# Mutating a minibinder against an Xre/MbcA/ParS-like antitoxin domain

The binder covered a largely helical surface of the target, where aromatic and aliphatic side chains formed a hydrophobic patch bordered by charged residues and loops. The target was an antitoxin Xre/MbcA/ParS-like toxin-binding domain-containing protein from Betaproteobacteria, and the binder was a 63-residue minibinder.

Target sequence: MMHEDTSFAELADQLAVLKRRQKELGLAALAHICRSDEVLAGRLRDAFGLDDEKAAEWLAQTGLAANASPIELLAGGRRDEVYNLLVSIAHGFGA

Starting binder: SKSIKEEMLEALITGMSSVQFFYNYLLEKAEKGEATEEEIKKMDYLYRLGQYLNEQYQYVLSL

Predicted structure:
């Protein structure tokens, strides 16, 4: 049965599926940015180098406290906030 | 509709979360012996940035 008989192994399998889907969305977002926003793509390269999987993971990361993921910020027109985060991470606070 | 205080707190949380993500990423590389000297320097920077952001968060929260 589904309820009390749902094992932690089954729950872990479901989490793995969700994590895979989340990574796929991040990779799709990265591809979209690379086609449509060269400046933002450059900042992602500065922060993550050639580690596309890590960049994708960050773009889809919902671990920002009460705030949206970078993908959700971009969807809401808040591109400059995502850009500024990447500049801060790659180059520090100093210009 | 959001207050200036709420906007500041959200920005600080976003920054702290991003710093933690990058720090943990570089820490994993360092633990595997795969971090470059530049990446080790960046870990130190990110640690200090995290402390600074937390201090700013506590200050803004107290307003």
């Amino acid at each position: 049965m589904m309820h009390e008989d749902t094992s932690f192994a089954e729950l872990a399998d479901q989490l793995a599926v969700l994590k895979r889907r989340q990574k796929e969305l991040g990779l799709a977002a990265l591809a979209h940015i690379c086609r449509s926003d060269e400046v933002l793509a450059g900042r992602l390269r500065d922060a993550f180098g050639l580690d596309d999987e890590k960049a994708a993971e960050w773009l889809a990361q919902t671990g920002l406290a009460a705030n949206a993921s970078p993908i959700e910020l971009l969807a809401g027109g808040r591109r400059d906030e995502v850009y500024n985060l990447l500049v801060s991470i790659a180059h520090g606070f100093g210009a | 509709s959001k207050s200036i205080k709420e906007e500041m707190l959200e920005a600080l949380i976003t920054g702290m979360s991003s710093v933690q993500f990058f720090y943990n990423y570089l820490l994993e590389k360092a633990e595997k012996g795969e971090a470059t000297e530049e990446e080790i320097k960046k870990m130190d920077y990110l640690y200090r940035l995290g402390q600074y952001l937390n201090e700013q968060y506590q200050y803004v929260l107290s307003l």

At the start, the binder's first helix laid Phe21 and Phe22 against target Phe48 and Trp58, with binder Thr14 and Tyr25 making contacts on either side. Its second helix reached target Gly92 and Phe93. All structures and outcomes here came from a computational model, and none was measured. Each mutant was made from, and compared with, the best design up to that point, called the incumbent.

## 1. F21L

Binder Phe21, in the first helix, packed against target Phe48, Lys54, Glu57, Trp58 and Gln61. With leucine there, predicted binding was reduced. The model could not place the mutant with confidence, but a smaller, branched side chain probably could not cover the same surface as the ring.

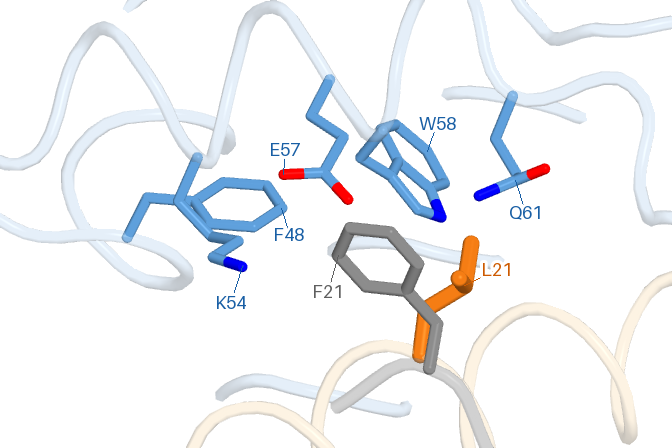
F21L overlaid on the incumbent's pose, with the old side chain in gray, the new one in orange, and target Phe48, Lys54, Glu57, Trp58 and Gln61 in blue. These views use one predicted model apiece and draw its polar contacts as dashes; a bond that most other predictions lack is treated as absent in the text.

## 2. F22H

The neighboring binder residue, Phe22, sat against target Ala47, Phe48, Trp58 and Ile89. Histidine made the design less likely to bind, by the model. No reliable pose emerged, though a smaller, polar ring would be expected to suit these hydrophobic partners poorly.

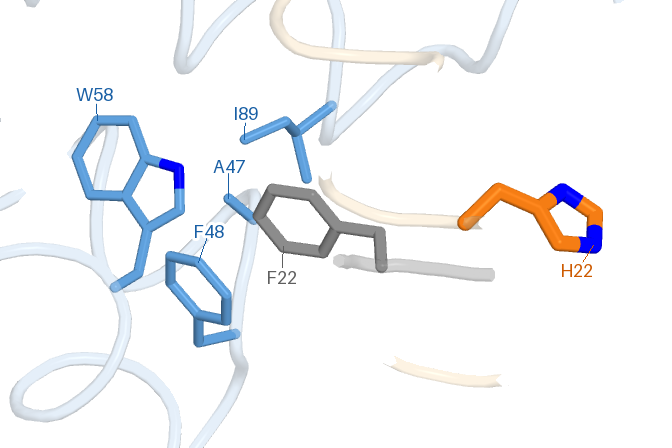
F22H with target Ala47, Phe48, Trp58 and Ile89.

## 3. Y25E

A turn further along, binder Tyr25 hydrogen-bonded to target Asp51 and lay against Lys54. The modelled interface deteriorated with glutamate, and the binder's placement became uncertain. Glutamate might have paired with the lysine, but losing the ring and bringing a negative charge near the aspartate plausibly cost more.

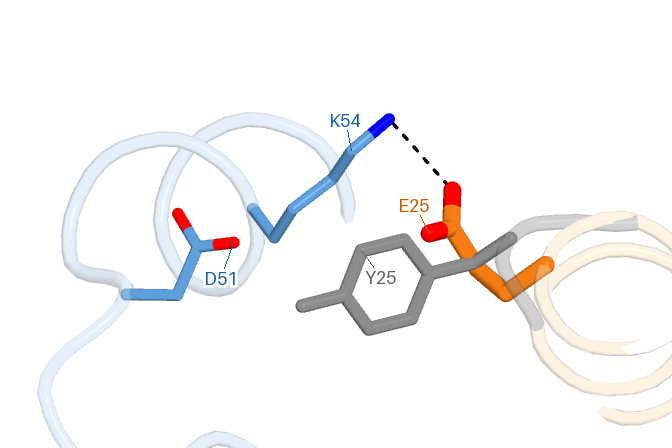
Y25E beside target Asp51 and Lys54.

## 4. E28I

Binder Glu28, also in the first helix, only grazed target Lys54. Changing it to isoleucine reduced predicted binding and left no dependable pose. So faint a contact does not explain the result, although a longer-range attraction to the lysine may have been lost.

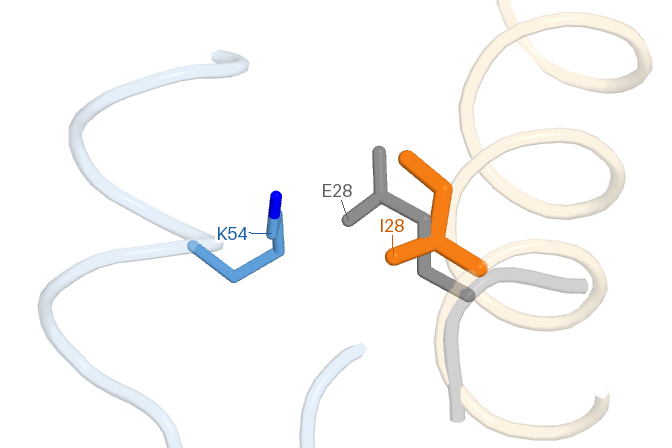
E28I overlaid on the incumbent's pose, near target Lys54.

## 5. S17D

Binder Ser17, in the first helix, made marginal contact with Gly63 and Leu64 in a target loop. With aspartate the modelled interface improved, and this mutant became the incumbent.

Asp17 packed against both loop residues and hydrogen-bonded to the backbone of Leu64, while binder Tyr25 gained packing against target Asp51. A carboxylate reaches further than a serine hydroxyl and readily accepts a bond from a backbone NH, which may have helped seat the helix.

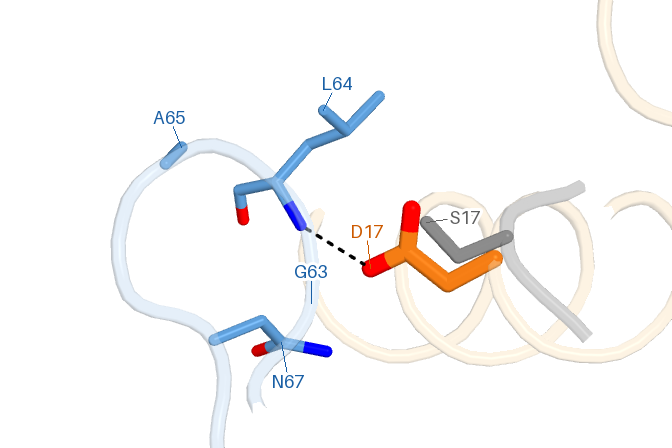
S17D with target Gly63, Leu64, Ala65 and Asn67.

## 6. F21K

In the new incumbent, binder Phe21 still touched target Phe48, Lys54, Glu57, Trp58 and Gln61. Lysine greatly reduced predicted binding, and the model found no convincing arrangement. Any attraction to Glu57 was probably outweighed by losing the ring and placing a charge beside the target's aromatics and Lys54.

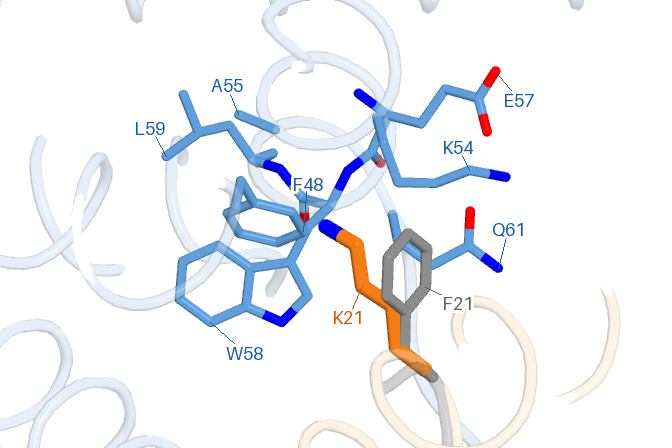
F21K overlaid on the incumbent's pose, among target residues including Phe48, Lys54, Glu57 and Trp58.

## 7. Y45F

In the incumbent's second helix, Tyr45 hydrogen-bonded to the backbone of target Ser88 and rested on Gly92. The phenylalanine mutant was less likely to bind, by the model. Its ring kept the Gly92 contact but could not make the hydrogen bond, suggesting that the hydroxyl was useful.

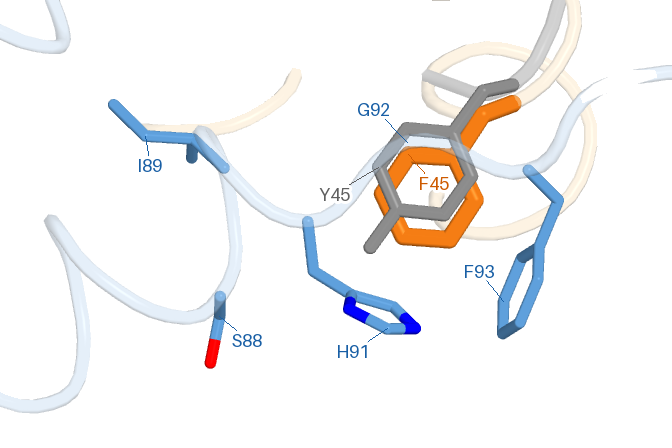
Y45F with target Ser88, Ile89, His91, Gly92 and Phe93.

## 8. F22L

Leucine replaced binder Phe22, whose ring contacted target Ala47, Phe48, Trp58 and Ile89. The modelled interface deteriorated sharply, with no trustworthy pose to inspect. Taken with F22H, this suggested that neither hydrophobicity nor a ring alone was enough, and that the site favored a large, nonpolar aromatic.

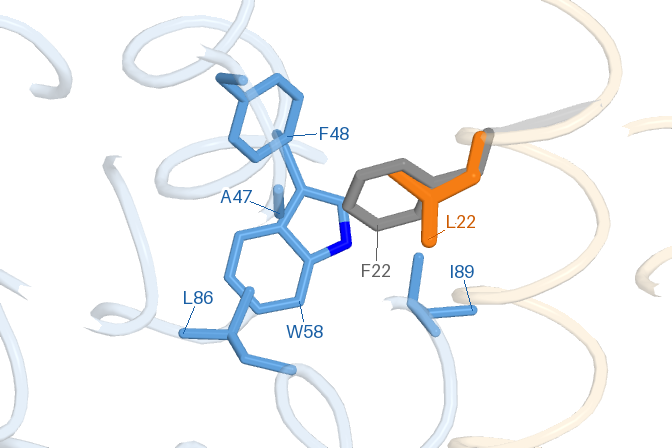
F22L overlaid on the incumbent's pose, with target Ala47, Phe48, Trp58, Leu86 and Ile89.

## 9. F21V

Valine took the place of binder Phe21, which spanned target Phe48, Trp58 and their polar neighbors. By the model, this mutant was far less likely to bind. Its contacts could not be assigned reliably, but valine was probably too short for the site, and its beta-branching is also unfavorable in helices.

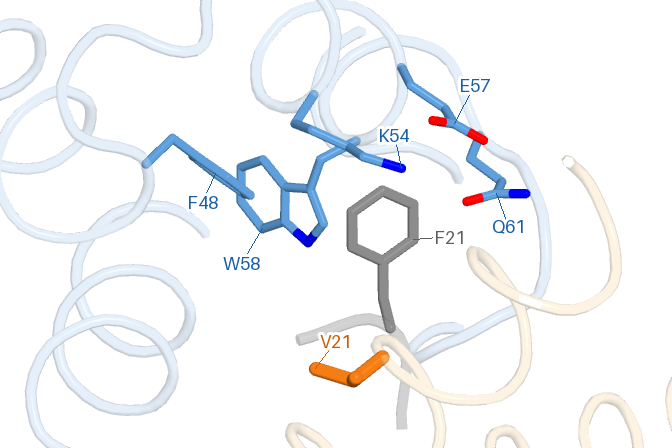
F21V with target Phe48, Lys54, Glu57, Trp58 and Gln61.

## 10. L46Y

Binder Leu46, in the second helix, just brushed target Ile89. Tyrosine left predicted binding essentially unchanged, so the mutation was not kept.

Tyr46 packed against Ile89, and binder Ser18 gained contact with target Leu85. Binder Tyr45 traded its backbone hydrogen bond with target Ser88 for bonds to Ile89 and Ala90, while binder Tyr25 lost its packing against target Phe48. These gains and losses may have cancelled out.

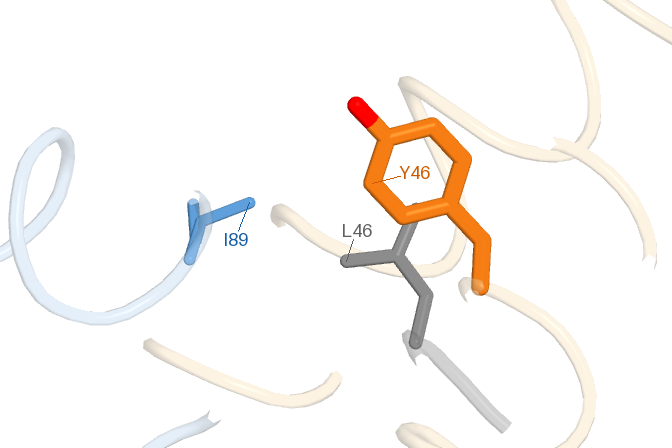
L46Y next to target Ile89.

## 11. E38G

Binder Glu38, in the second helix, had no consistent contact with the target. With glycine the design was about as likely to bind, by the model, and the incumbent stayed. Gly38 made no lasting contact either, as expected for a position outside the interface.

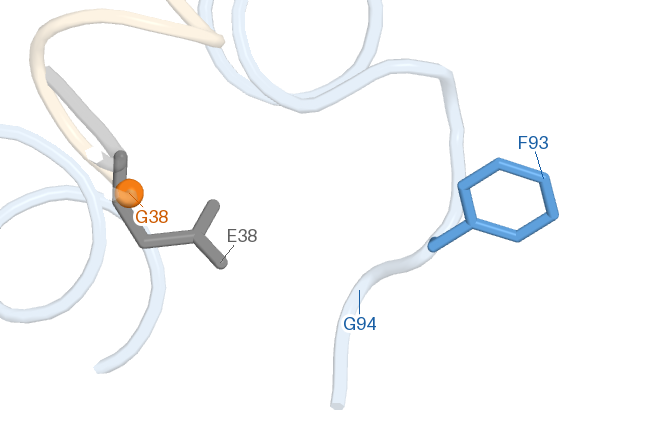
E38G shown with target Phe93 and Gly94.

## 12. K42R

Binder Lys42, a turn along the same helix, lightly touched target Ile89 and Ala90. The modelled interface held about level with arginine, which was not carried forward. Arg42 lay against target Phe93, but this new contact, made with the same positive charge, apparently added little.

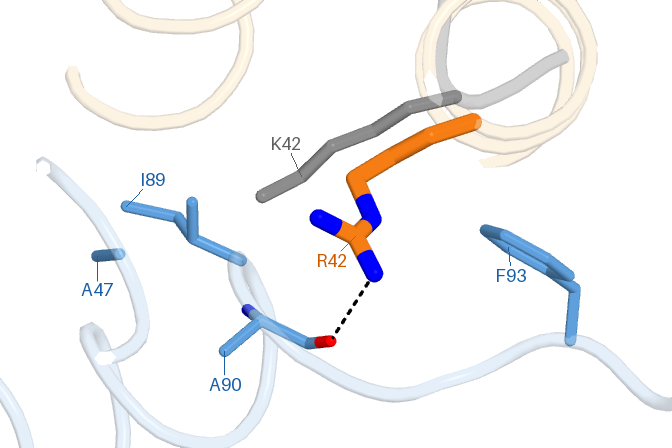
K42R with target Ala47, Ile89, Ala90 and Phe93.

## 13. L46Q

Glutamine replaced binder Leu46, at the fringe of target Ile89. Predicted binding was reduced, and the model no longer settled on a pose. Since tyrosine had been tolerated, the likelier problem was putting a polar amide where nonpolar surface was useful, whether against the target or within the binder.

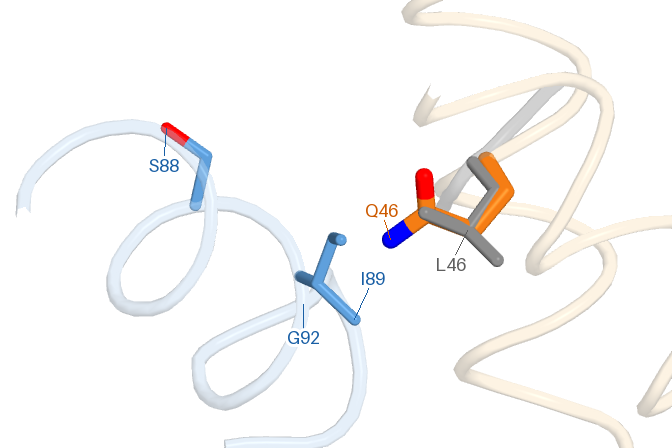
L46Q with target Ser88, Ile89 and Gly92.

## 14. Y25F

In the incumbent, binder Tyr25 packed against target Phe48, Asp51 and Lys54 and hydrogen-bonded to Asp51. Predicted binding was about the same with phenylalanine, so tyrosine stayed. Phe25 retained the packing without the hydrogen bond, implying that the ring mattered more than the hydroxyl. The same substitution had been costly at binder position 45, so a hydroxyl's value seemed to depend on its surroundings.

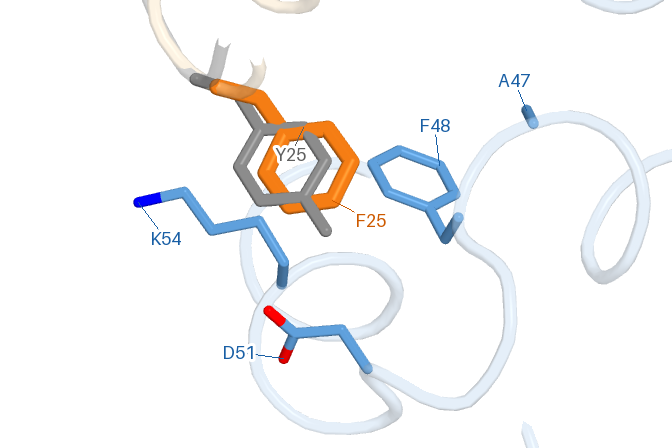
Y25F with target Ala47, Phe48, Asp51 and Lys54.

## 15. F21Y

This mutation added a hydroxyl to binder Phe21, amid target Phe48, Lys54, Glu57, Trp58 and Gln61. The modelled interface deteriorated severely. Without a credible pose the cause remained uncertain, but the tip of the ring may have had neither room nor a hydrogen-bond partner for the added group.

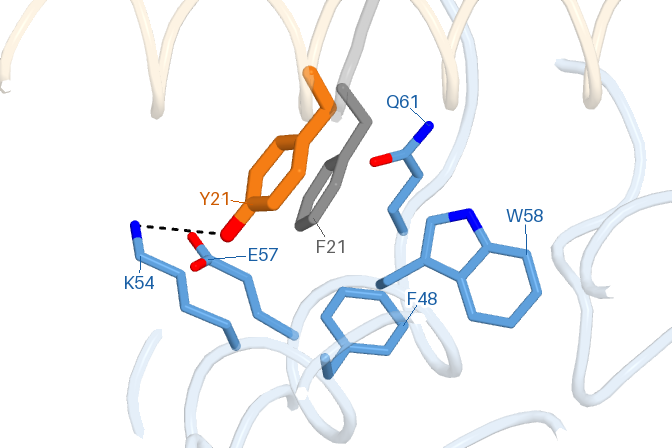
F21Y among target Phe48, Lys54, Glu57, Trp58 and Gln61.

## 16. Y25W

Tryptophan replaced binder Tyr25, which lay against target Phe48, Asp51 and Lys54 and bonded to the aspartate. The mutant was more likely to bind, by the model, making S17D/Y25W the incumbent.

Trp25 packed against the same residues, with no hydrogen bond to Asp51 in this structure. The broader indole probably covered them more fully. That reading also fitted the neutral result with phenylalanine and the loss with glutamate.

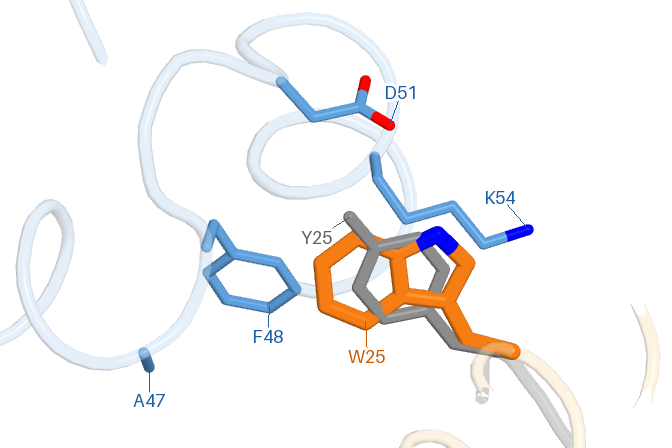
Y25W with target Ala47, Phe48, Asp51 and Lys54.

## 17. S18N

Binder Ser18, in the first helix, hydrogen-bonded to target Trp58. Asparagine greatly improved predicted binding and was kept.

Asn18 preserved the Trp58 bond, added another to the backbone of target Leu85, and packed against that leucine. An amide can donate and accept through separate atoms, which likely let it bridge two target helices where serine was too short.

The surrounding contacts shifted too, and may have contributed. Binder Thr14 gained packing against target Ala65, as did binder Tyr45 against target Ile89. Target Asn67 lost its contact with binder Ile13 and its hydrogen bond with Thr14, and binder Asp17 no longer packed against target Gly63.

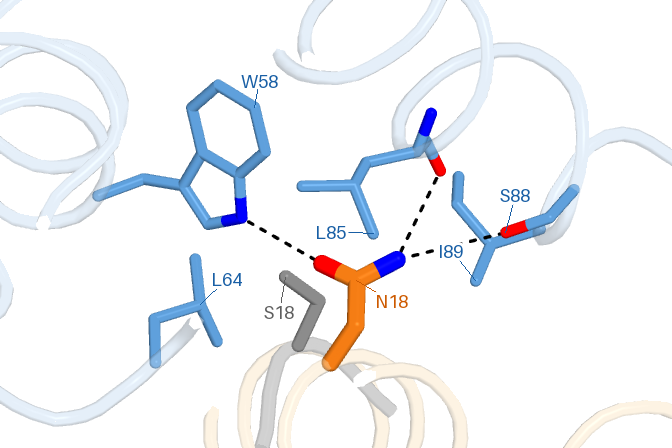
S18N with target Trp58, Leu64, Leu85, Ser88 and Ile89.

## The resulting design

The best design was S17D/Y25W/S18N. Its interface was confidently modelled, and its predicted binding was much improved over the start.

Final binder: SKSIKEEMLEALITGMDNVQFFYNWLLEKAEKGEATEEEIKKMDYLYRLGQYLNEQYQYVLSL

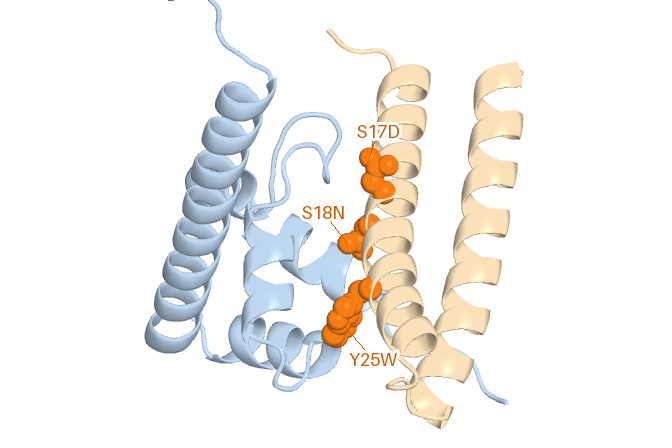
The final complex, with the target in pale blue, the binder in pale orange, and the side chains changed by S17D/Y25W/S18N as orange spheres.

## What this target wants from a binder

The predictions favored an aromatic core on the binder's first helix, with Phe21 and Phe22 against target Phe48 and Trp58. Neither tolerated any replacement tried. Binder position 25 accepted phenylalanine or tyrosine but did best with tryptophan, which also hydrogen-bonded to target Asp51 in the final model.

Around that core, they favored polar groups able to reach the target's backbone. Binder Asn18, linking target Trp58 and Leu85, gave the largest predicted gain. Binder Asp17 helped when introduced beside target Leu64, although it was not among the final design's main contacts. On the second helix, Tyr45 did better with its hydroxyl and finished bonded to the backbone of target Ser88 and Ala90. Binder Lys42 and Leu46 both ended up against target Ile89, and had earlier tolerated arginine and tyrosine respectively.

The predictions argued against smaller or more polar side chains at binder positions 21 and 22, including even an added hydroxyl at 21. They also disfavored glutamate at 25, isoleucine at 28, phenylalanine at 45 and glutamine at 46.